Target, glutathione peroxidase from Ixodes: MLTLTFAAGFLFLGLAQANSDEGWKNAKSIYEFTALDIDGNKVDFNKYRDHVTLIVNVASKCTLTQEHYTKLSALYHKYSESKGLRIMAFPTNDFAKQEPWAEPEIKEFVKKQFNVTFDMFSKISVNGDNAHPLWKYLKERQPGFLFNAIKWNFTKFLVDKNGQPMKRYGPTDSFETIEADLLKYFEKTE

Starting minibinder: MTKEEIREYVKEVLKQLSKEEAEKYAEPVVDYTVDVANKGKMSEEEIREFVKPLYELILEEKQ

The two are predicted to dock like this:
Amino acid sequence: MLTLTFAAGFLFLGLAQANSDEGWKNAKSIYEFTALDIDGNKVDFNKYRDHVTLIVNVASKCTLTQEHYTKLSALYHKYSESKGLRIMAFPTNDFAKQEPWAEPEIKEFVKKQFNVTFDMFSKISVNGDNAHPLWKYLKERQPGFLFNAIKWNFTKFLVDKNGQPMKRYGPTDSFETIEADLLKYFEKTE
Amino acid sequence: MTKEEIREYVKEVLKQLSKEEAEKYAEPVVDYTVDVANKGKMSEEEIREFVKPLYELILEEKQ
């Protein structure tokens, strides 16, 4: 049977860590986290060192989907080589059940419809006790409007070259503002 | 969904909070919801799904 390496990947899911899930509170940067990519492979976030990173929760069936993937893909193509931009997109079904598809369908959809080449991850929760530890860390470091919980699809965090969350954007904050902020952080040496 | 319809739904959802908290969050939530709904071209169903869990999320923050 072919359950081998992917079964080992399931052992990495944060589901087993819920009882002692205090480690995210002590993290010094995003580089201390891991997550499964959309193919089920463990990603060590050390690969993002020295890159400005945009971290976003996504959904395939939201009215914001087409605009966001189009503009995120455009930002990535514009700045990934020239400025080292990295984008980490985490599908979630938390909001209106707008991400019902399995990861292979999500991957095919974003590749074919929006020419996405930035990093897609496996589907997670972003709120509640079962939220991925990275998202608990992000919310603590960059509070939201009125309260910290993620409020909808396409919430975004800008992370500097030292792995520090610096800005948080709601689903309708302008991409012009996001791009202006990215340009500032690309130029920072620290 | 009109701004007034959003206001009435937000008021209904936030009744599950204390009077003081409902008053604190009511207009900021309405304004934010209208802004997100208009800019995001959200359907009425999406607007309701956006607003519906807000009282629980607010309560979880207070714990």

All structures and outcomes here are computational predictions, and none has been checked by experiment.

## Step 1: Positions 28, 39, 41 and 46

Q: The starting binder is the first parent sequence, meaning the best design so far. How does it respond to Pro28→Tyr, Lys39→Arg, Lys41→Leu and Glu46→Asp?

A: The variant ranks far lower and is dropped. In the parent sequence, Pro28 and Lys39 on helix 2 rest against target Leu146 and Thr172 respectively, while Glu46 on helix 3 hydrogen-bonds to target Thr63 and Gln98. The variant cannot be placed reliably on the target, so no single change can be blamed.

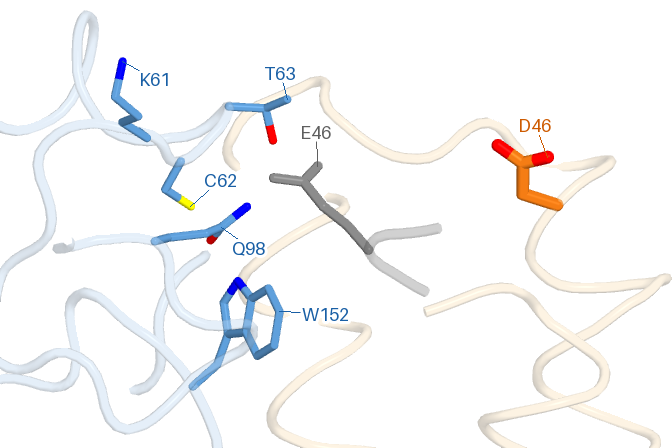
Glu46→Asp overlaid on the parent pose, with the old side chain gray, the new one orange, and target residues including Thr63, Gln98 and Trp152 blue. Each close-up shows one of several predicted models, with close polar atoms joined by dashes; some don't hold up in repeat predictions, and the text doesn't count them.

## Step 2: Shorter acids

Q: What happens with Glu46→Asp and Glu49→Asp, both on helix 3?

A: The ranking is essentially unchanged, and the parent sequence stays. Asp46 keeps the hydrogen bond to target Gln98 but loses Thr63, Asp49 still touches target Ala96, and neither reaches target Trp152. Shorter acids appear tolerable, suggesting that Asp46 alone does not explain step 1.

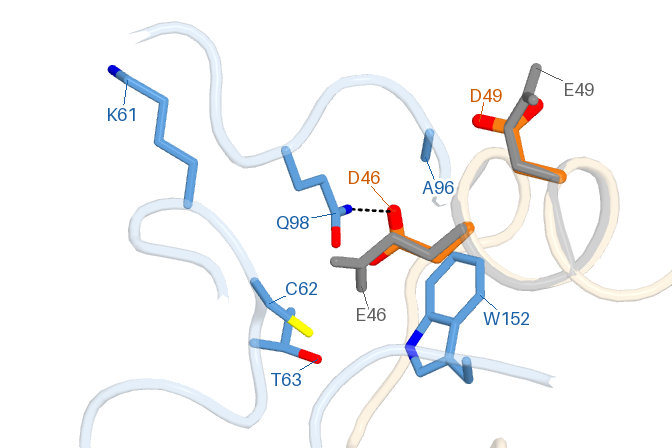
Glu46→Asp and Glu49→Asp, with target Thr63, Ala96, Gln98 and Trp152.

## Step 3: Positions 49 and 50

Q: What if Glu49→Asp comes with Phe50→Met?

A: This pair underperforms in silico and is discarded. Phe50 lies against target Lys151 and Trp152, whereas Met50 meets only Trp152, and binder Glu46 loses its bond to the target Thr63 backbone. Since Asp49 is tolerated in step 2, trading a rigid ring for flexible methionine is the likelier cause.

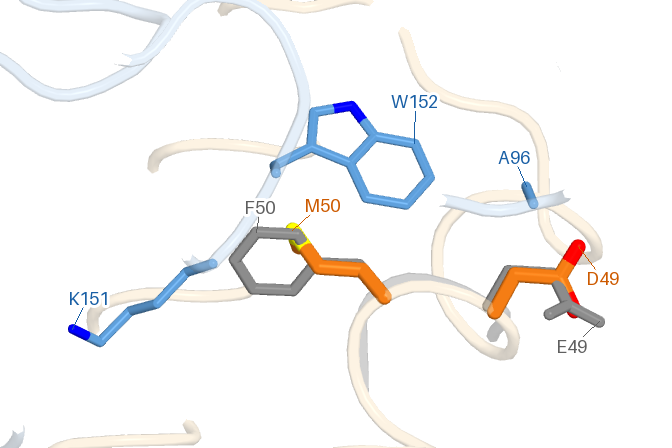
Glu49→Asp and Phe50→Met, with target Ala96, Lys151 and Trp152.

## Step 4: Glutamines

Q: How do Lys41→Gln, in the binder's loop, and Leu57→Gln, on helix 3, fare?

A: They are predicted to boost binding, and both enter the parent sequence. Position 41 only grazes target Thr63 either way. Gln57 keeps leucine's contacts with target Phe147 and Ala149, and binder Glu60 gains a hydrogen bond to the backbone of target Gly128. A polar tip at 57 may suit the exposed backbone of the target's loop, though neither change is tested alone.

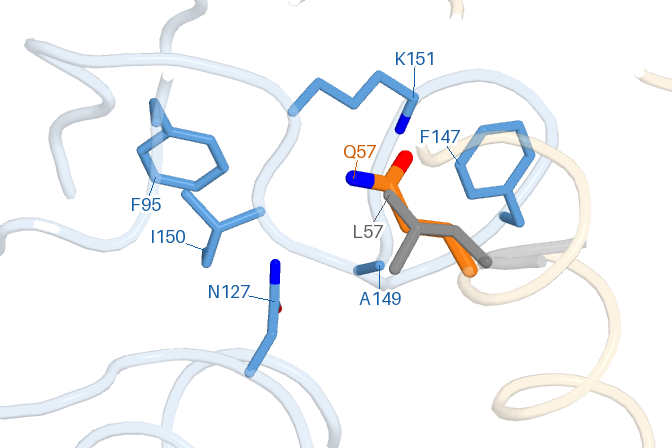
Leu57→Gln, with target Phe147, Ala149, Ile150 and Lys151.

## Step 5: Moving charges

Q: What follows from Asp35→Lys and Lys39→His on helix 2, plus Glu61→Lys on helix 3?

A: The design ranks higher and becomes the parent sequence. Lys35 settles against target Thr172, and His39 adds a hydrogen bond to target Glu67. Nearby, binder Val36 meets target Pro171 and Thr172, and the binder's Gly40 backbone bonds to target Thr63. This closer fit of helix 2 plausibly outweighs the losses: position 61 gives up target Asn148, and Glu46 loses its bonds to target Thr63 and its contact with Trp152.

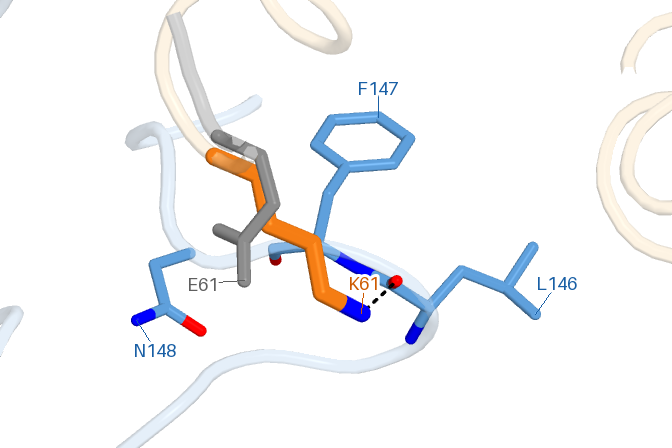
Glu61→Lys, with target Leu146, Phe147 and Asn148.

## Step 6: Aromatics and an asparagine

Q: Where do Tyr25→Phe, Pro28→Asn, Glu49→Tyr and Leu54→Phe leave the binder?

A: It ranks much lower, and the changes are rejected. In the parent sequence, Tyr25, Pro28 and Leu54 together cover the target's hydrophobic Phe145, Leu146 and Phe147. Reshaping that cover may spoil the fit, but the variant has no dependable pose to confirm it.

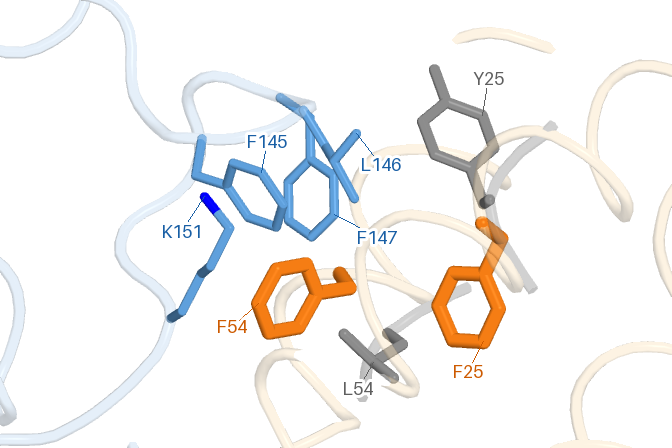
Leu54→Phe and Tyr25→Phe overlaid on the parent pose, with target Phe145, Leu146, Phe147 and Lys151.

## Step 7: Positions 25, 41, 46 and 54

Q: What about Tyr25→Val, Gln41→Ile, Glu46→Gln and Leu54→Gln?

A: They are predicted to diminish binding sharply, so the parent sequence stands. Tyr25 and Leu54 both lean on target Phe147, and a small valine and a polar glutamine would probably shelter its ring less well. The variant's own placement is too uncertain to interpret.

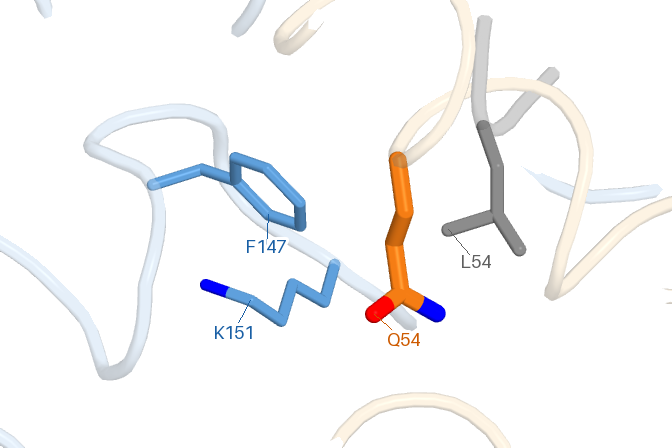
Leu54→Gln, with target Phe147 and Lys151.

## Step 8: Positions 35, 46, 57 and 61

Q: How does the binder take Lys35→Gly, Glu46→Asp, Gln57→Asp and Lys61→Val?

A: It underperforms badly in silico, with no convincing pose, and nothing is kept. In the parent sequence, Gln57 now hydrogen-bonds to the backbone of target Ile150. Aspartate is shorter and lacks the amide donor, while glycine at 35 may loosen helix 2 beside target Thr172. Either could contribute.

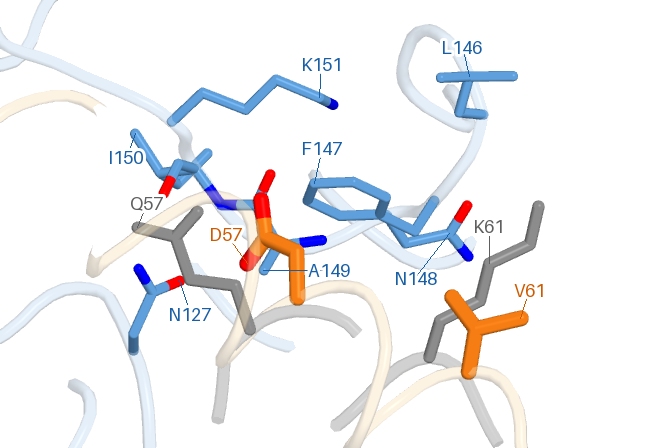
Gln57→Asp and Lys61→Val overlaid on the parent pose, with target Phe147, Asn148, Ala149 and Ile150.

## Step 9: Positions 25, 39, 54 and 60

Q: What do Tyr25→Met, His39→Leu, Leu54→Ser and Glu60→Asp do?

A: The variant ranks far lower and is set aside. Its pose is unresolved, but Leu39 cannot reproduce histidine's hydrogen bond to target Glu67, and Ser54 offers target Phe147 little hydrophobic surface. Asp60 may also fall short of Glu60's salt bridge with target Lys139.

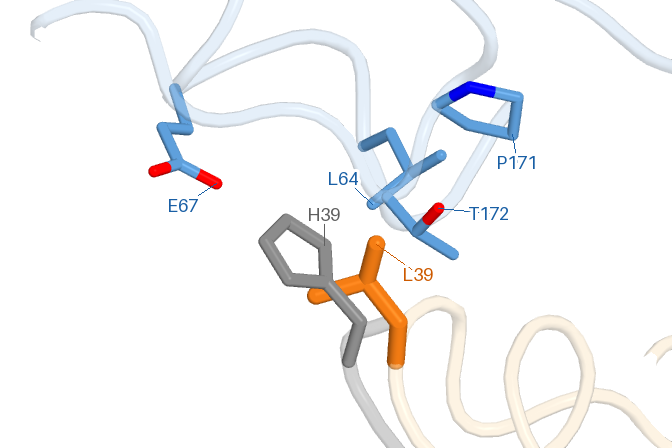
His39→Leu, with target Leu64, Glu67, Pro171 and Thr172.

## Step 10: Arginine and methionine

Q: How do Pro28→Arg and Glu46→Met compare with the parent sequence?

A: Predicted binding diminishes greatly, and neither is retained. Arg28 still touches target Phe145 and Leu146, but puts a charge beside these oily side chains. Met46 trades the hydrogen bond to target Gln98 for contact with Trp152. Binder Gln57 and Glu60 also lose their links to target Ile150 and Lys139, so the added packing seems poor compensation.

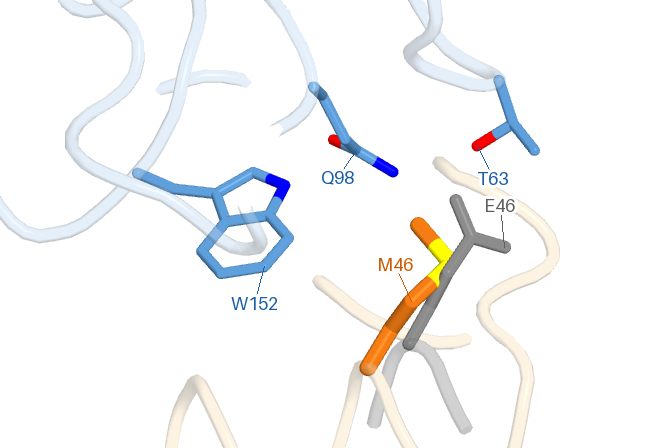
Glu46→Met, with target Thr63, Gln98 and Trp152.

## Step 11: Tryptophan and valine

Q: What is the effect of His39→Trp with Glu49→Val?

A: This design ranks far below the parent sequence, which stays. No trustworthy complex emerges. Tryptophan may be too bulky for histidine's place between target Glu67 and Thr172, and valine, replacing a glutamate beside target Ala96, is less suited to a helix.

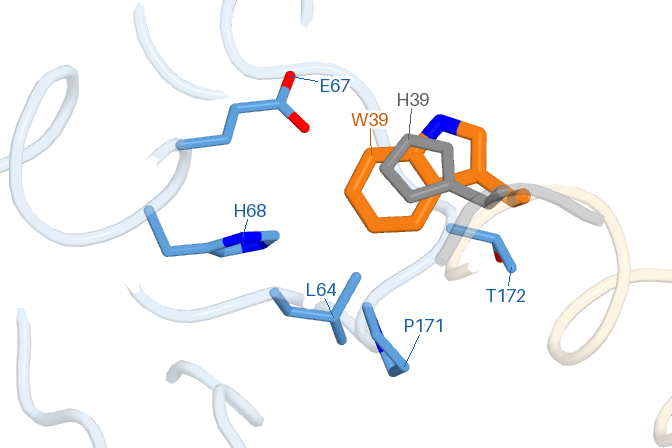
His39→Trp, with target Leu64, Glu67, His68 and Thr172.

## Step 12: Along helix 3

Q: How do Glu49→Gly, Phe50→Leu and Lys61→Glu turn out?

A: Together they rank lower and are not adopted. Leu50 and Glu61 keep contact with target Trp152 and Phe147 respectively, but Gly49 only brushes target Ala96. Elsewhere, despite some new contacts, binder Gly40, Gln57 and Glu60 lose polar links to the target, which may account for the decline.

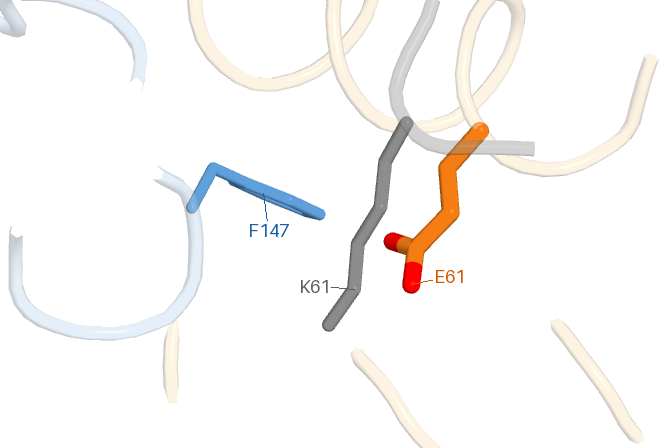
Lys61→Glu beside target Phe147, with the old binder overlaid on the new pose.

## Step 13: Along helix 2

Q: What comes of Val29→Trp and His39→Ser?

A: The pair is predicted to diminish binding and is dropped. Trp29 lies against target Leu146, Phe147 and Lys151, where valine makes little contact. Ser39, however, loses the bond to target Glu67 and scarcely reaches Thr172. Losing histidine may cost more than the new ring supplies.

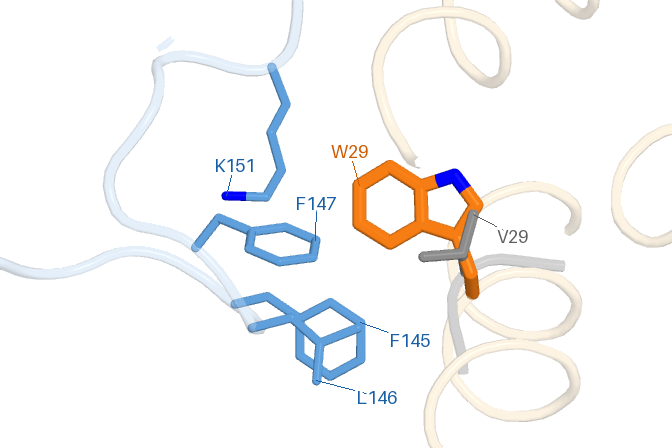
Val29→Trp, with target Phe145, Leu146, Phe147 and Lys151.

## Step 14: Moving a proline

Q: What happens with Pro28→Gly and Glu60→Pro?

A: The variant underperforms by a wide margin in silico, leaving the parent sequence in place. Gly28 hardly meets target Phe145 and Leu146, and binder Tyr25 comes away from target Leu146 and Phe147. Pro60 loses target Asn127, Gly128 and Lys139. It may also distort the end of helix 3, since proline lacks a backbone hydrogen-bond donor.

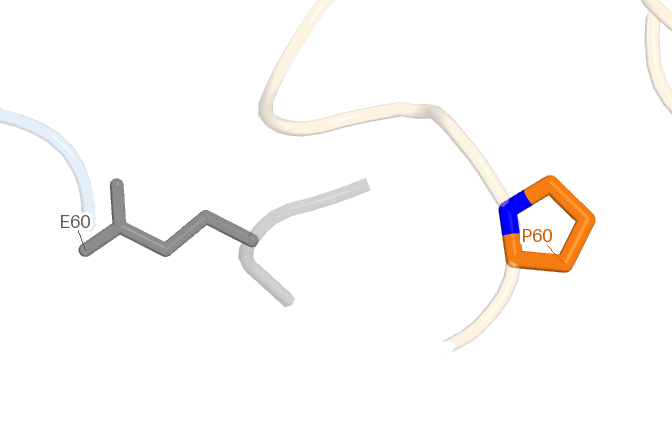
Glu60→Pro, with the old binder overlaid on the new pose and no target residue near enough to draw.

## Step 15: The loop and helix 3

Q: How does the binder respond to Ser43→Pro, Phe50→Leu, Pro53→Val and Lys61→Glu?

A: It outperforms the parent sequence in silico, and all four changes carry forward. Val53 nestles against target Phe95 and Trp152, where proline makes no lasting contact. Loop residue Pro43 skims target Thr63, and binder Glu46 regains its hydrogen bonds to that threonine. Leu50 and Glu61 also appear in the lower-ranked step 12, so the gain more plausibly comes from Val53, which adds hydrophobic contact and removes a mid-helix proline, or from Pro43.

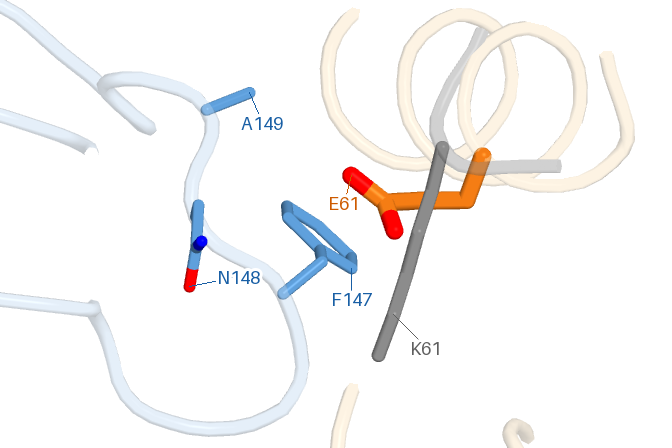
Lys61→Glu near target Phe147, Asn148 and Ala149, with the old binder overlaid on the new pose.

## Step 16: Threonines

Q: What do Val34→Thr on helix 2 and Ile58→Thr on helix 3 bring?

A: Predicted binding holds about level, and the parent sequence is retained. Position 34 has no lasting target contact in either form. Thr58 touches target Phe147 as isoleucine does, perhaps because the two branch similarly.

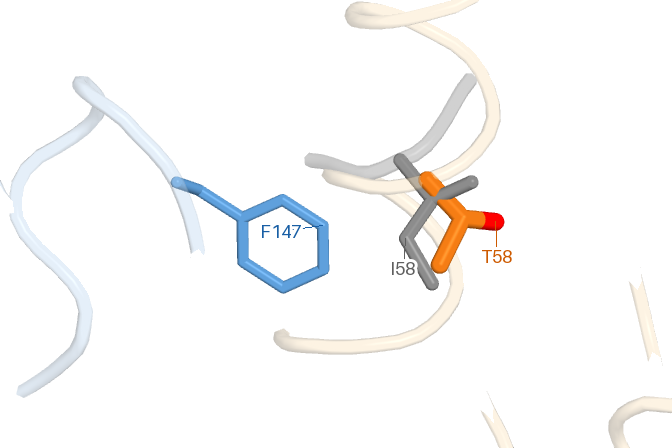
Ile58→Thr, with target Phe147.

## Step 17: Positions 39, 49, 54 and 60

Q: Where do His39→Tyr, Glu49→Thr, Leu54→Tyr and Glu60→Gln place the design?

A: It ranks far lower and is discarded. Tyr39 keeps the bond to target Glu67 and also reaches Leu64 and His68. Positions 49 and 54 still touch target Ala96 and Lys151 respectively, and position 60 is disengaged in both designs. The contacts do not explain this drop.

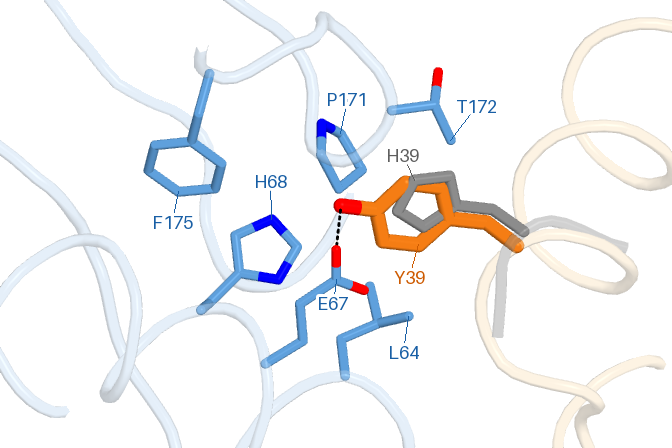
His39→Tyr, with target Leu64, Glu67, His68 and Thr172.

## Step 18: Smaller side chains

Q: What results from Glu8→Ala on helix 1, with Ile47→Thr and Glu49→Gly on helix 3?

A: The ranking barely moves, so the parent sequence remains. Positions 8 and 47 do not engage the target before or after. Gly49 gives up target Ala96, suggesting that this contact matters little.

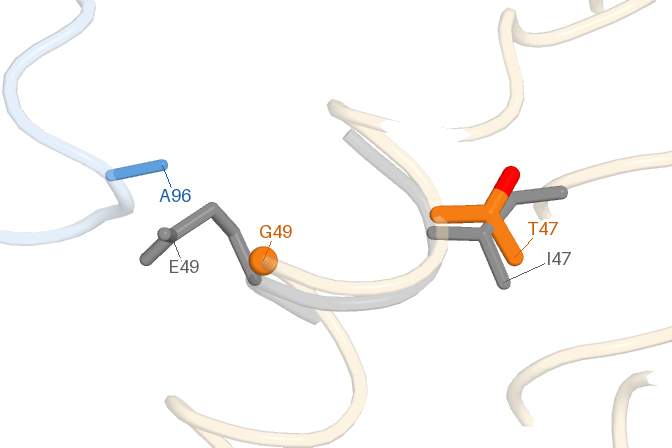
Glu49→Gly and Ile47→Thr, with target Ala96.

## The resulting design

The best design overall comes from step 15: MTKEEIREYVKEVLKQLSKEEAEKYAEPVVDYTVKVANHGQMPEEEIRELVKVLYEQILEEKQ

It ranks far higher than the start and has a confidently predicted interface. It carries Asp35→Lys, Lys39→His, Lys41→Gln, Ser43→Pro, Phe50→Leu, Pro53→Val and Leu57→Gln, with position 61 back at glutamate.

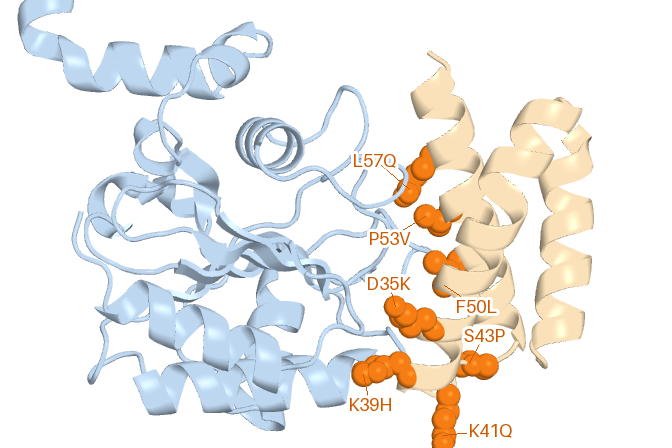
The final complex, with the target pale blue, the binder pale orange and side chains that differ from the start as orange spheres.

The predictions favor a binder that covers the target's loop from Phe145 to Trp152 with largely hydrophobic side chains. Binder Tyr25 and Pro28 sit on target Leu146, Ile58 on Phe147, and Leu54 on Lys151. The binder's medium-sized Met42, Leu50 and Val53 gather around target Trp152, with Val53 also reaching target Phe95.

Around this core, they favor well-placed polar groups: histidine at 39 for target Glu67, an acid at 46 for target Gln98 (glutamate also reaches Thr63), and glutamine at 57 for the target Ile150 backbone. Binder Lys35 and Val36 add contact with target Thr172. Binder positions 8, 34, 47 and 49 appear more forgiving, and 58 accepts threonine.

The predictions argue against replacing binder Tyr25, Pro28, His39 or Leu54, or introducing methionine at 46 or 50 or proline at 60, although all of these are tested only alongside other changes. Bulky aromatics at 29 or 39 can touch more of the target, yet the designs carrying them rank lower.